Interviewer: The starting design is a 78-residue minibinder against a DUF2914 domain-containing protein from unclassified Elusimicrobiota.

Target: MKMIAMLIGLSLGVAAWAQAPADPMKTGSAVTTVKVERMVAATGVKDREPVGEAATFDAGLFRVYCWSLVRAESVPAAIKHAWHLDGKKVSEIPLAINYARTRTWSSKAVRAGNWKVSAVTEAGEVLSSVSFTVTAAPAQ

Starting binder: NEEDEEEKRGLIEYLEILIMDLERIREEIEIVEERIREEPDPEDEEELQRLKNEEREVKKDIKDVIEKIREIEERMNQ

How does it sit?

Designer: All structures and binding outcomes here are computed, not measured. Two helices lie across the target's strands and loops. On helix 1, Y14 meets target A109 and R111, I17 rests against target F62, and D21 pairs with target R63. On helix 2, E46 pairs with target R48, R50 lies against target W105, and E57 and D61 form salt bridges with target K108.

Interviewer: Does the binder mutation E54N reduce binding?

Designer: No, predicted binding increases, making this the working design. Glutamate on helix 2 hydrogen-bonds to target S107, whereas the shorter, neutral asparagine only grazes target R63 and S107. Y14 gains packing against target V110, so the benefit may be indirect.

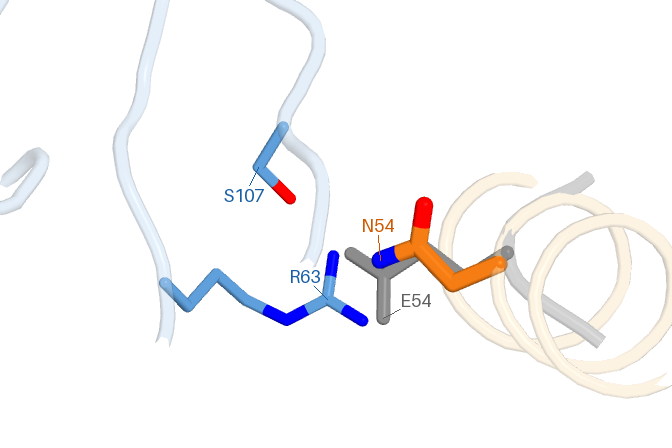
E54N beside target R63 and S107, with the old side chain gray, the new one orange and target residues blue. Dashes in these pictures mark polar contacts in a single prediction; the discussion ignores those that don't recur across predictions.

Interviewer: Is L18M a gain, a loss or neutral?

Designer: A predicted loss. Both side chains only brush target A109 from helix 1. Binder K68 now approaches target K88, possibly adding repulsion.

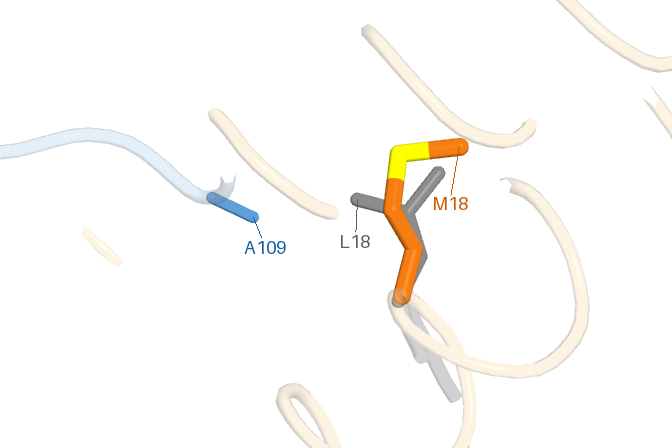
L18M beside target A109.

Interviewer: Does the E57Y candidate bind more tightly than the working design?

Designer: No, predicted binding is far weaker. Glutamate hydrogen-bonds to target S91 and pairs with target K108; with tyrosine, the binder cannot be placed reliably. The ring may be too bulky here.

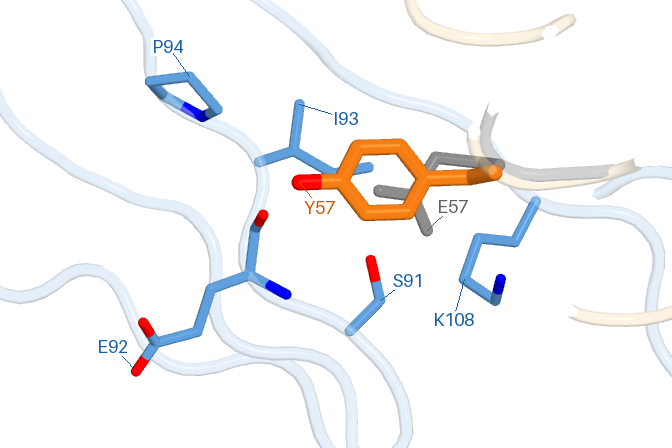
E57Y laid onto the earlier pose, near target S91, I93 and K108.

Interviewer: Does K68E tighten binding?

Designer: No, it is expected to bind about as tightly, so K68 stays. Lysine makes no lasting contact and glutamate scarcely reaches target R111, suggesting a peripheral position on helix 2.

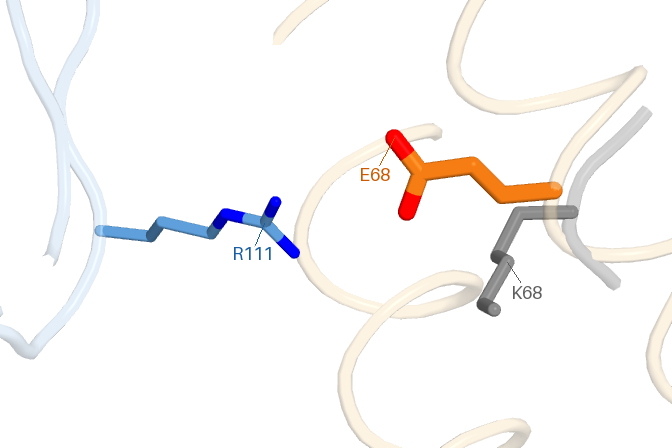
K68E beside target R111.

Interviewer: Does D21I reduce binding?

Designer: Yes, predicted binding falls sharply. Isoleucine packs against target R63 but cannot replace aspartate's salt bridge to it, so the charge probably matters. Y14 also loses its packing with target V110.

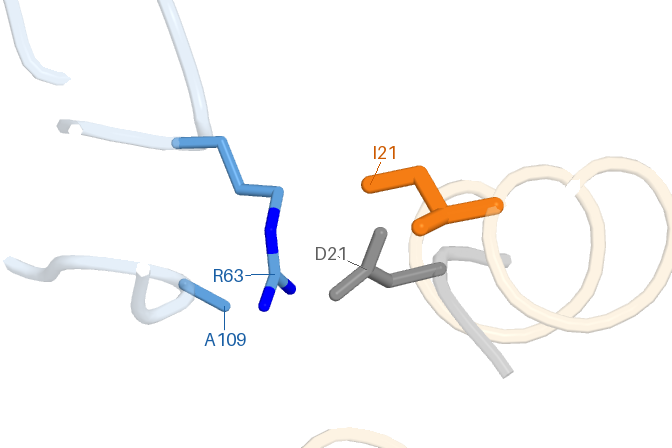
D21I beside target R63 and A109.

Interviewer: How would you label E46D, E47D and E74R together?

Designer: A predicted loss. The binder shifts, and the shorter D46 gives up the salt bridge to target R48, while binder K68 nears the like-charged target R111. Positions 47 and 74 have no stable contact before or after. No single mutation can be blamed.

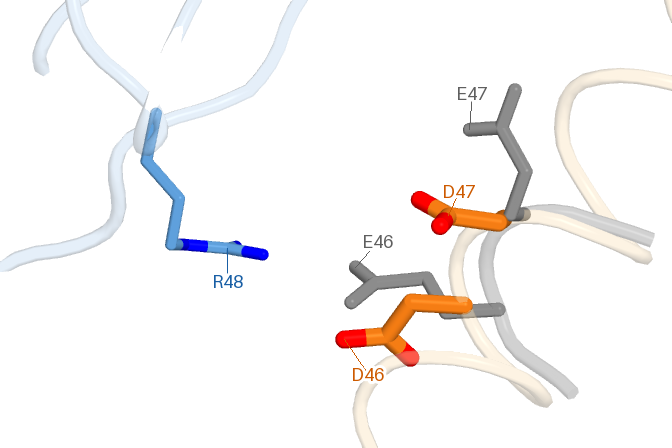
E46D and E47D beside target R48.

Interviewer: Does K60W hold the target more tightly than the working design?

Designer: No, modelled binding is weaker. Lysine on helix 2 skims target V90, whereas tryptophan finds no steady partner and the binder moves. The added bulk apparently has nowhere useful to pack.

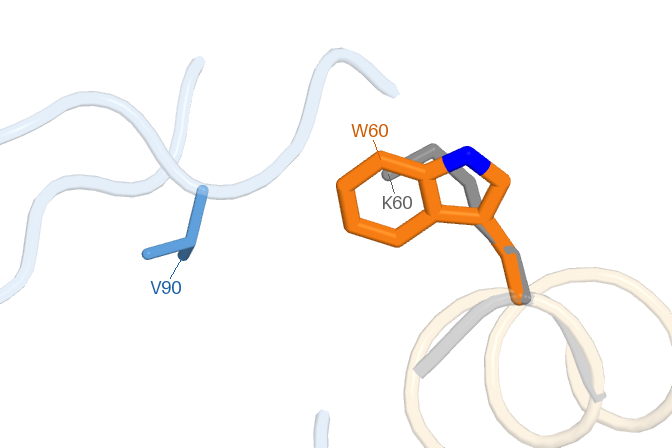
K60W near target V90, with the old binder laid onto the new pose.

Interviewer: Does combining R24L, E43D and N54I give tighter binding?

Designer: No, far weaker in the prediction. L24 trades a like-charge approach to target R63 for packing against target F62, position 43 stays out of contact, and position 54 stays marginal. However, the pose changes and E57 loses its bonds to target S91 and K108, which may contribute.

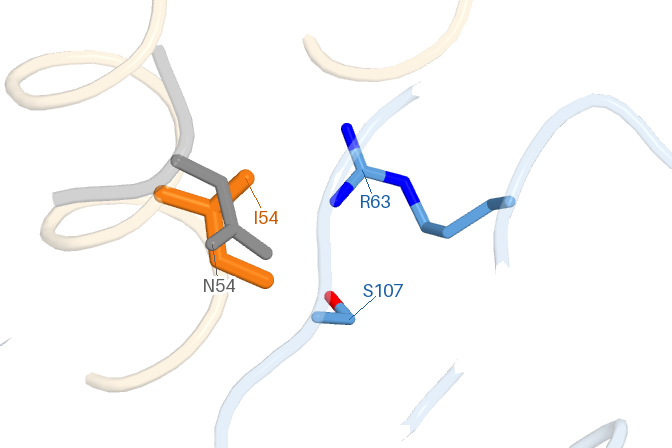
N54I beside target R63 and S107.

Interviewer: Does M20R reduce binding?

Designer: No, predicted binding holds, and M20 stays. Neither side chain engages the target steadily from this spot on helix 1.

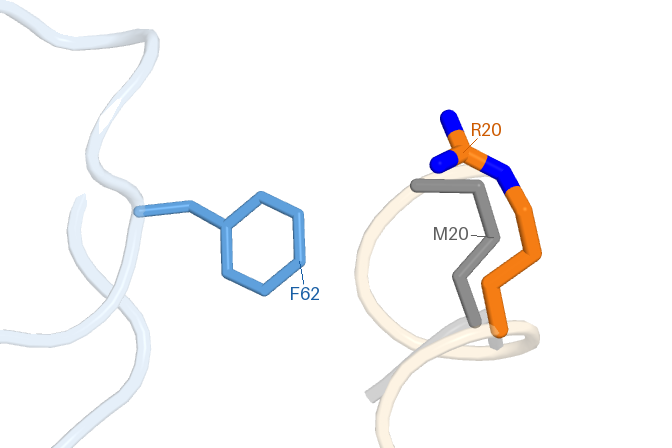
M20R near target F62.

Interviewer: Is R50I a gain, a loss or neutral?

Designer: A large predicted loss. Isoleucine still meets target W105 and removes a positive charge near target R48, yet the binder shifts and Y14 loses its packing with target V110. Arginine's long reach may seat the helix better than a short, branched chain.

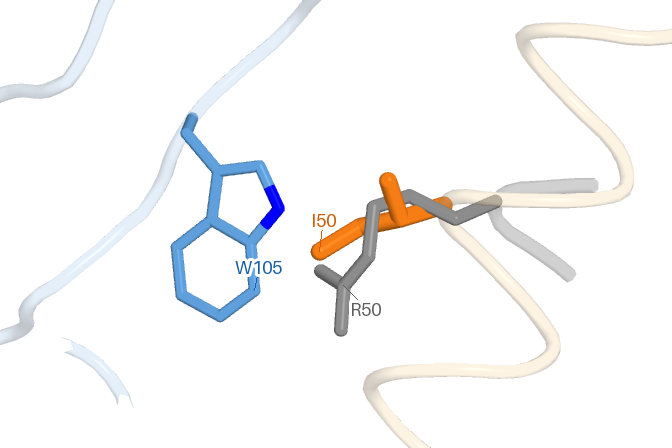
R50I beside target W105.

Interviewer: Does the candidate with I25T, E46D and E57A bind more tightly than the working design?

Designer: Yes, it is predicted to, and all three carry forward. In a shifted pose, T25 hydrogen-bonds to target R63, which isoleucine only grazed. D46 leaves target R48 to hydrogen-bond with target N98 and Y99. A57 gives up glutamate's polar bonds and rests against target I93, suggesting that a small side chain fits where tyrosine does not. The credit cannot be divided, and E46D also appears in an earlier losing combination.

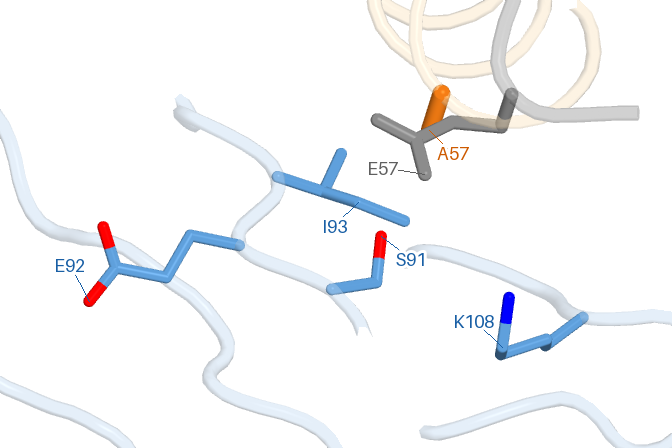
E57A beside target S91, I93 and K108.

Interviewer: On this background, does L18M bind more tightly?

Designer: Yes, predicted binding tightens, and M18 joins the working design. It only brushes target K108 and A109, much as leucine brushes A109. Elsewhere, Y14 gains a hydrogen bond to target K108, and D21 and R50 gain bonds to the backbones of target A109 and W105, though I17 and N54 each lose a contact. The reversal suggests that this mutation's effect depends on the surrounding pose.

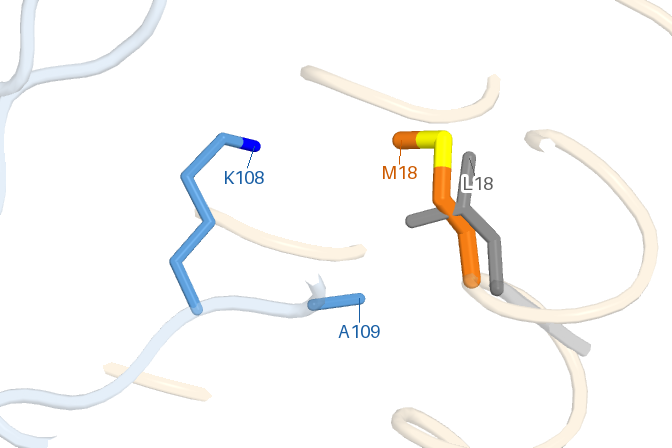
L18M beside target K108 and A109.

Interviewer: Does E47L reduce binding?

Designer: Yes, predicted binding drops steeply, leaving no trustworthy pose. Glutamate on helix 2 only skims target W105, so its contacts do not explain the drop.

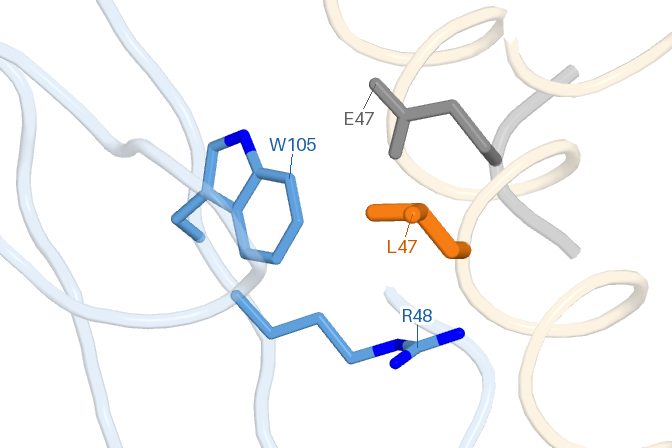
E47L beside target R48 and W105.

Interviewer: What label fits D21S, R50E and D61A together?

Designer: A large predicted loss, with no reliable placement. The mutations remove D21's salt bridge to target R63, the arginine lying against target W105, and D61's bonds to target S91 and K108. Any of these could matter.

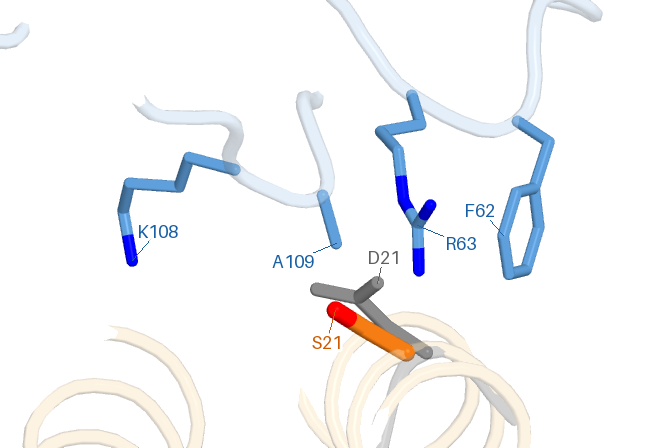
D21S laid onto the earlier pose, near target F62, R63, K108 and A109.

Interviewer: Does E43D bind more tightly than the working design?

Designer: No, computed binding is weaker. Both acids pair with target R48, but Y14 and R50 lose their hydrogen bonds to target K108 and W105. Keeping the bridge with a shorter side chain may tug on the interface.

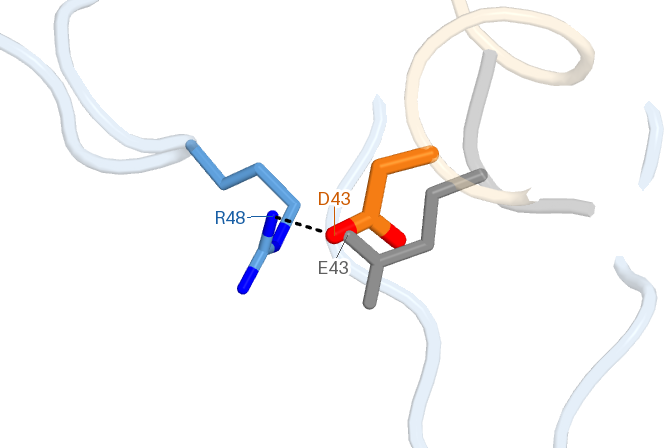
E43D beside target R48.

Interviewer: Does E47D tighten binding?

Designer: No, predicted binding is about equal, so E47 stays. Aspartate exchanges a glancing contact with target W105 for a salt bridge to target R48, perhaps offset by R50 losing its bond to the target W105 backbone.

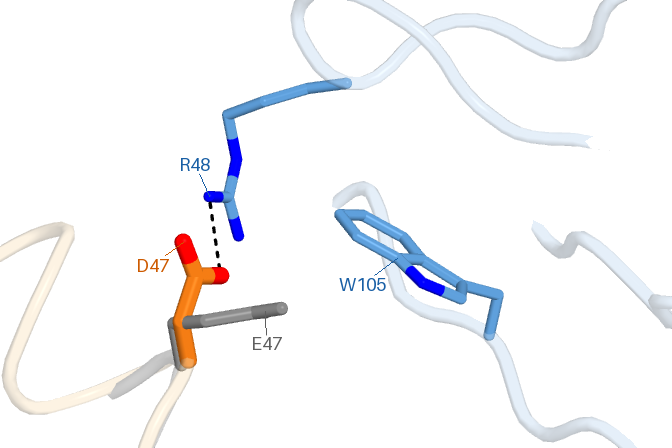
E47D beside target R48 and W105.

Interviewer: Do G10E, L11E and I17V together reduce binding?

Designer: No, modelled binding holds, and they are not kept. Three faint helix 1 contacts firm up: E10 makes a backbone hydrogen bond with target R111, E11 forms a salt bridge with it, and V17 packs against target F62. Y14 loses its bond to target K108, possibly cancelling the benefit.

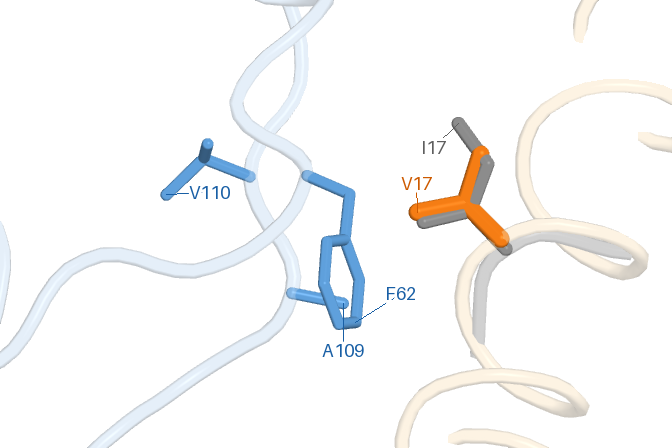
I17V beside target F62, A109 and V110.

Interviewer: Is R24V with E28L and D61A a gain, a loss or neutral?

Designer: A large predicted loss, without a dependable pose. In the working design, R24 lies against target F62, E28 pairs with target R63, and D61 bonds to target S91 and K108. Removing two acids from opposite a positive surface is a plausible cause.

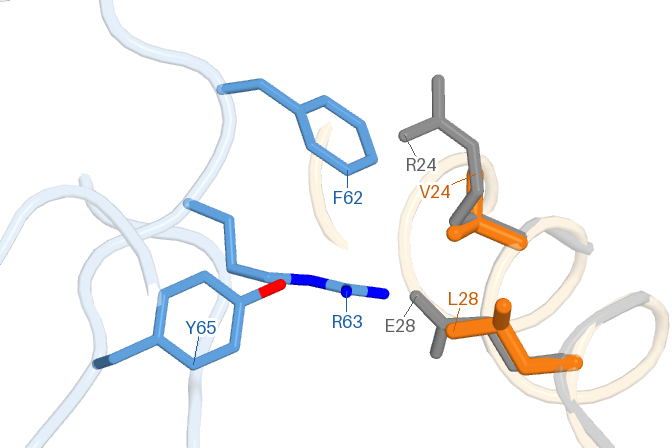
R24V and E28L laid onto the earlier pose, near target F62, R63 and Y65.

Interviewer: Does the candidate with M20K, R26Q and I31Q bind more tightly?

Designer: No, predicted binding is essentially unchanged, and the working design stands. Lysine lies against target F62 as methionine now does, probably using its hydrocarbon stem. Positions 26 and 31 make no lasting contact either way.

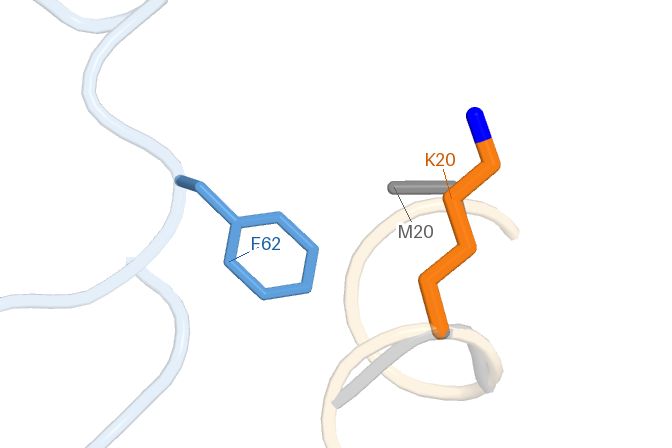
M20K beside target F62.

Interviewer: Which design is best overall?

Designer: The one carrying L18M, I25T, E46D, E54N and E57A. It is predicted to bind far better than the start, with a confidently modelled interface.

Final binder: NEEDEEEKRGLIEYLEIMIMDLERTREEIEIVEERIREEPDPEDEDELQRLKNNERAVKKDIKDVIEKIREIEERMNQ

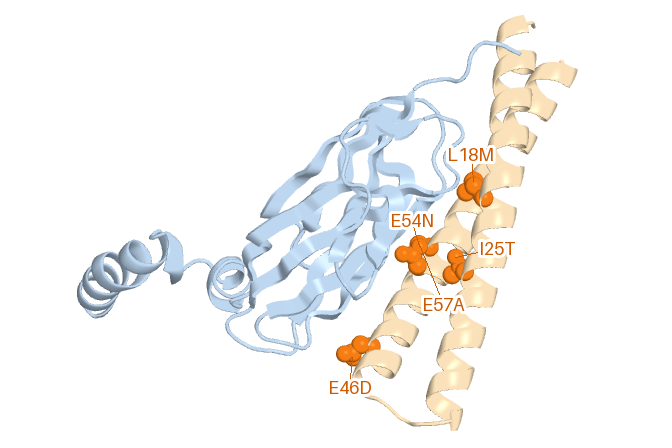
The final complex, with the target pale blue, the binder pale orange and side chains that differ from the start as orange spheres.

Interviewer: What does this target want from a binder?

Designer: The predictions favor acids facing its positive residues, with packing alongside. On helix 1, that means D21, E28 and the hydroxyl of T25 around target R63, aromatic Y14 along target K108 to R111, and long side chains at 20 and 24 against target F62. M18 helps only in the later background.

On helix 2, they favor glutamate over aspartate at 43 for target R48, D46 for target N98 and Y99, R50 for target W105, and D61 for target S91 and K108. N53 and N54 bond to the target backbone at P94 and S107, and small A57 sits against target I93.

They disfavor isoleucine at 21 or 50, leucine at 47, large aromatics at 57 or 60, and combinations that strip several charged contacts. New salt bridges bring no clear predicted gain when existing hydrogen bonds are lost along the way.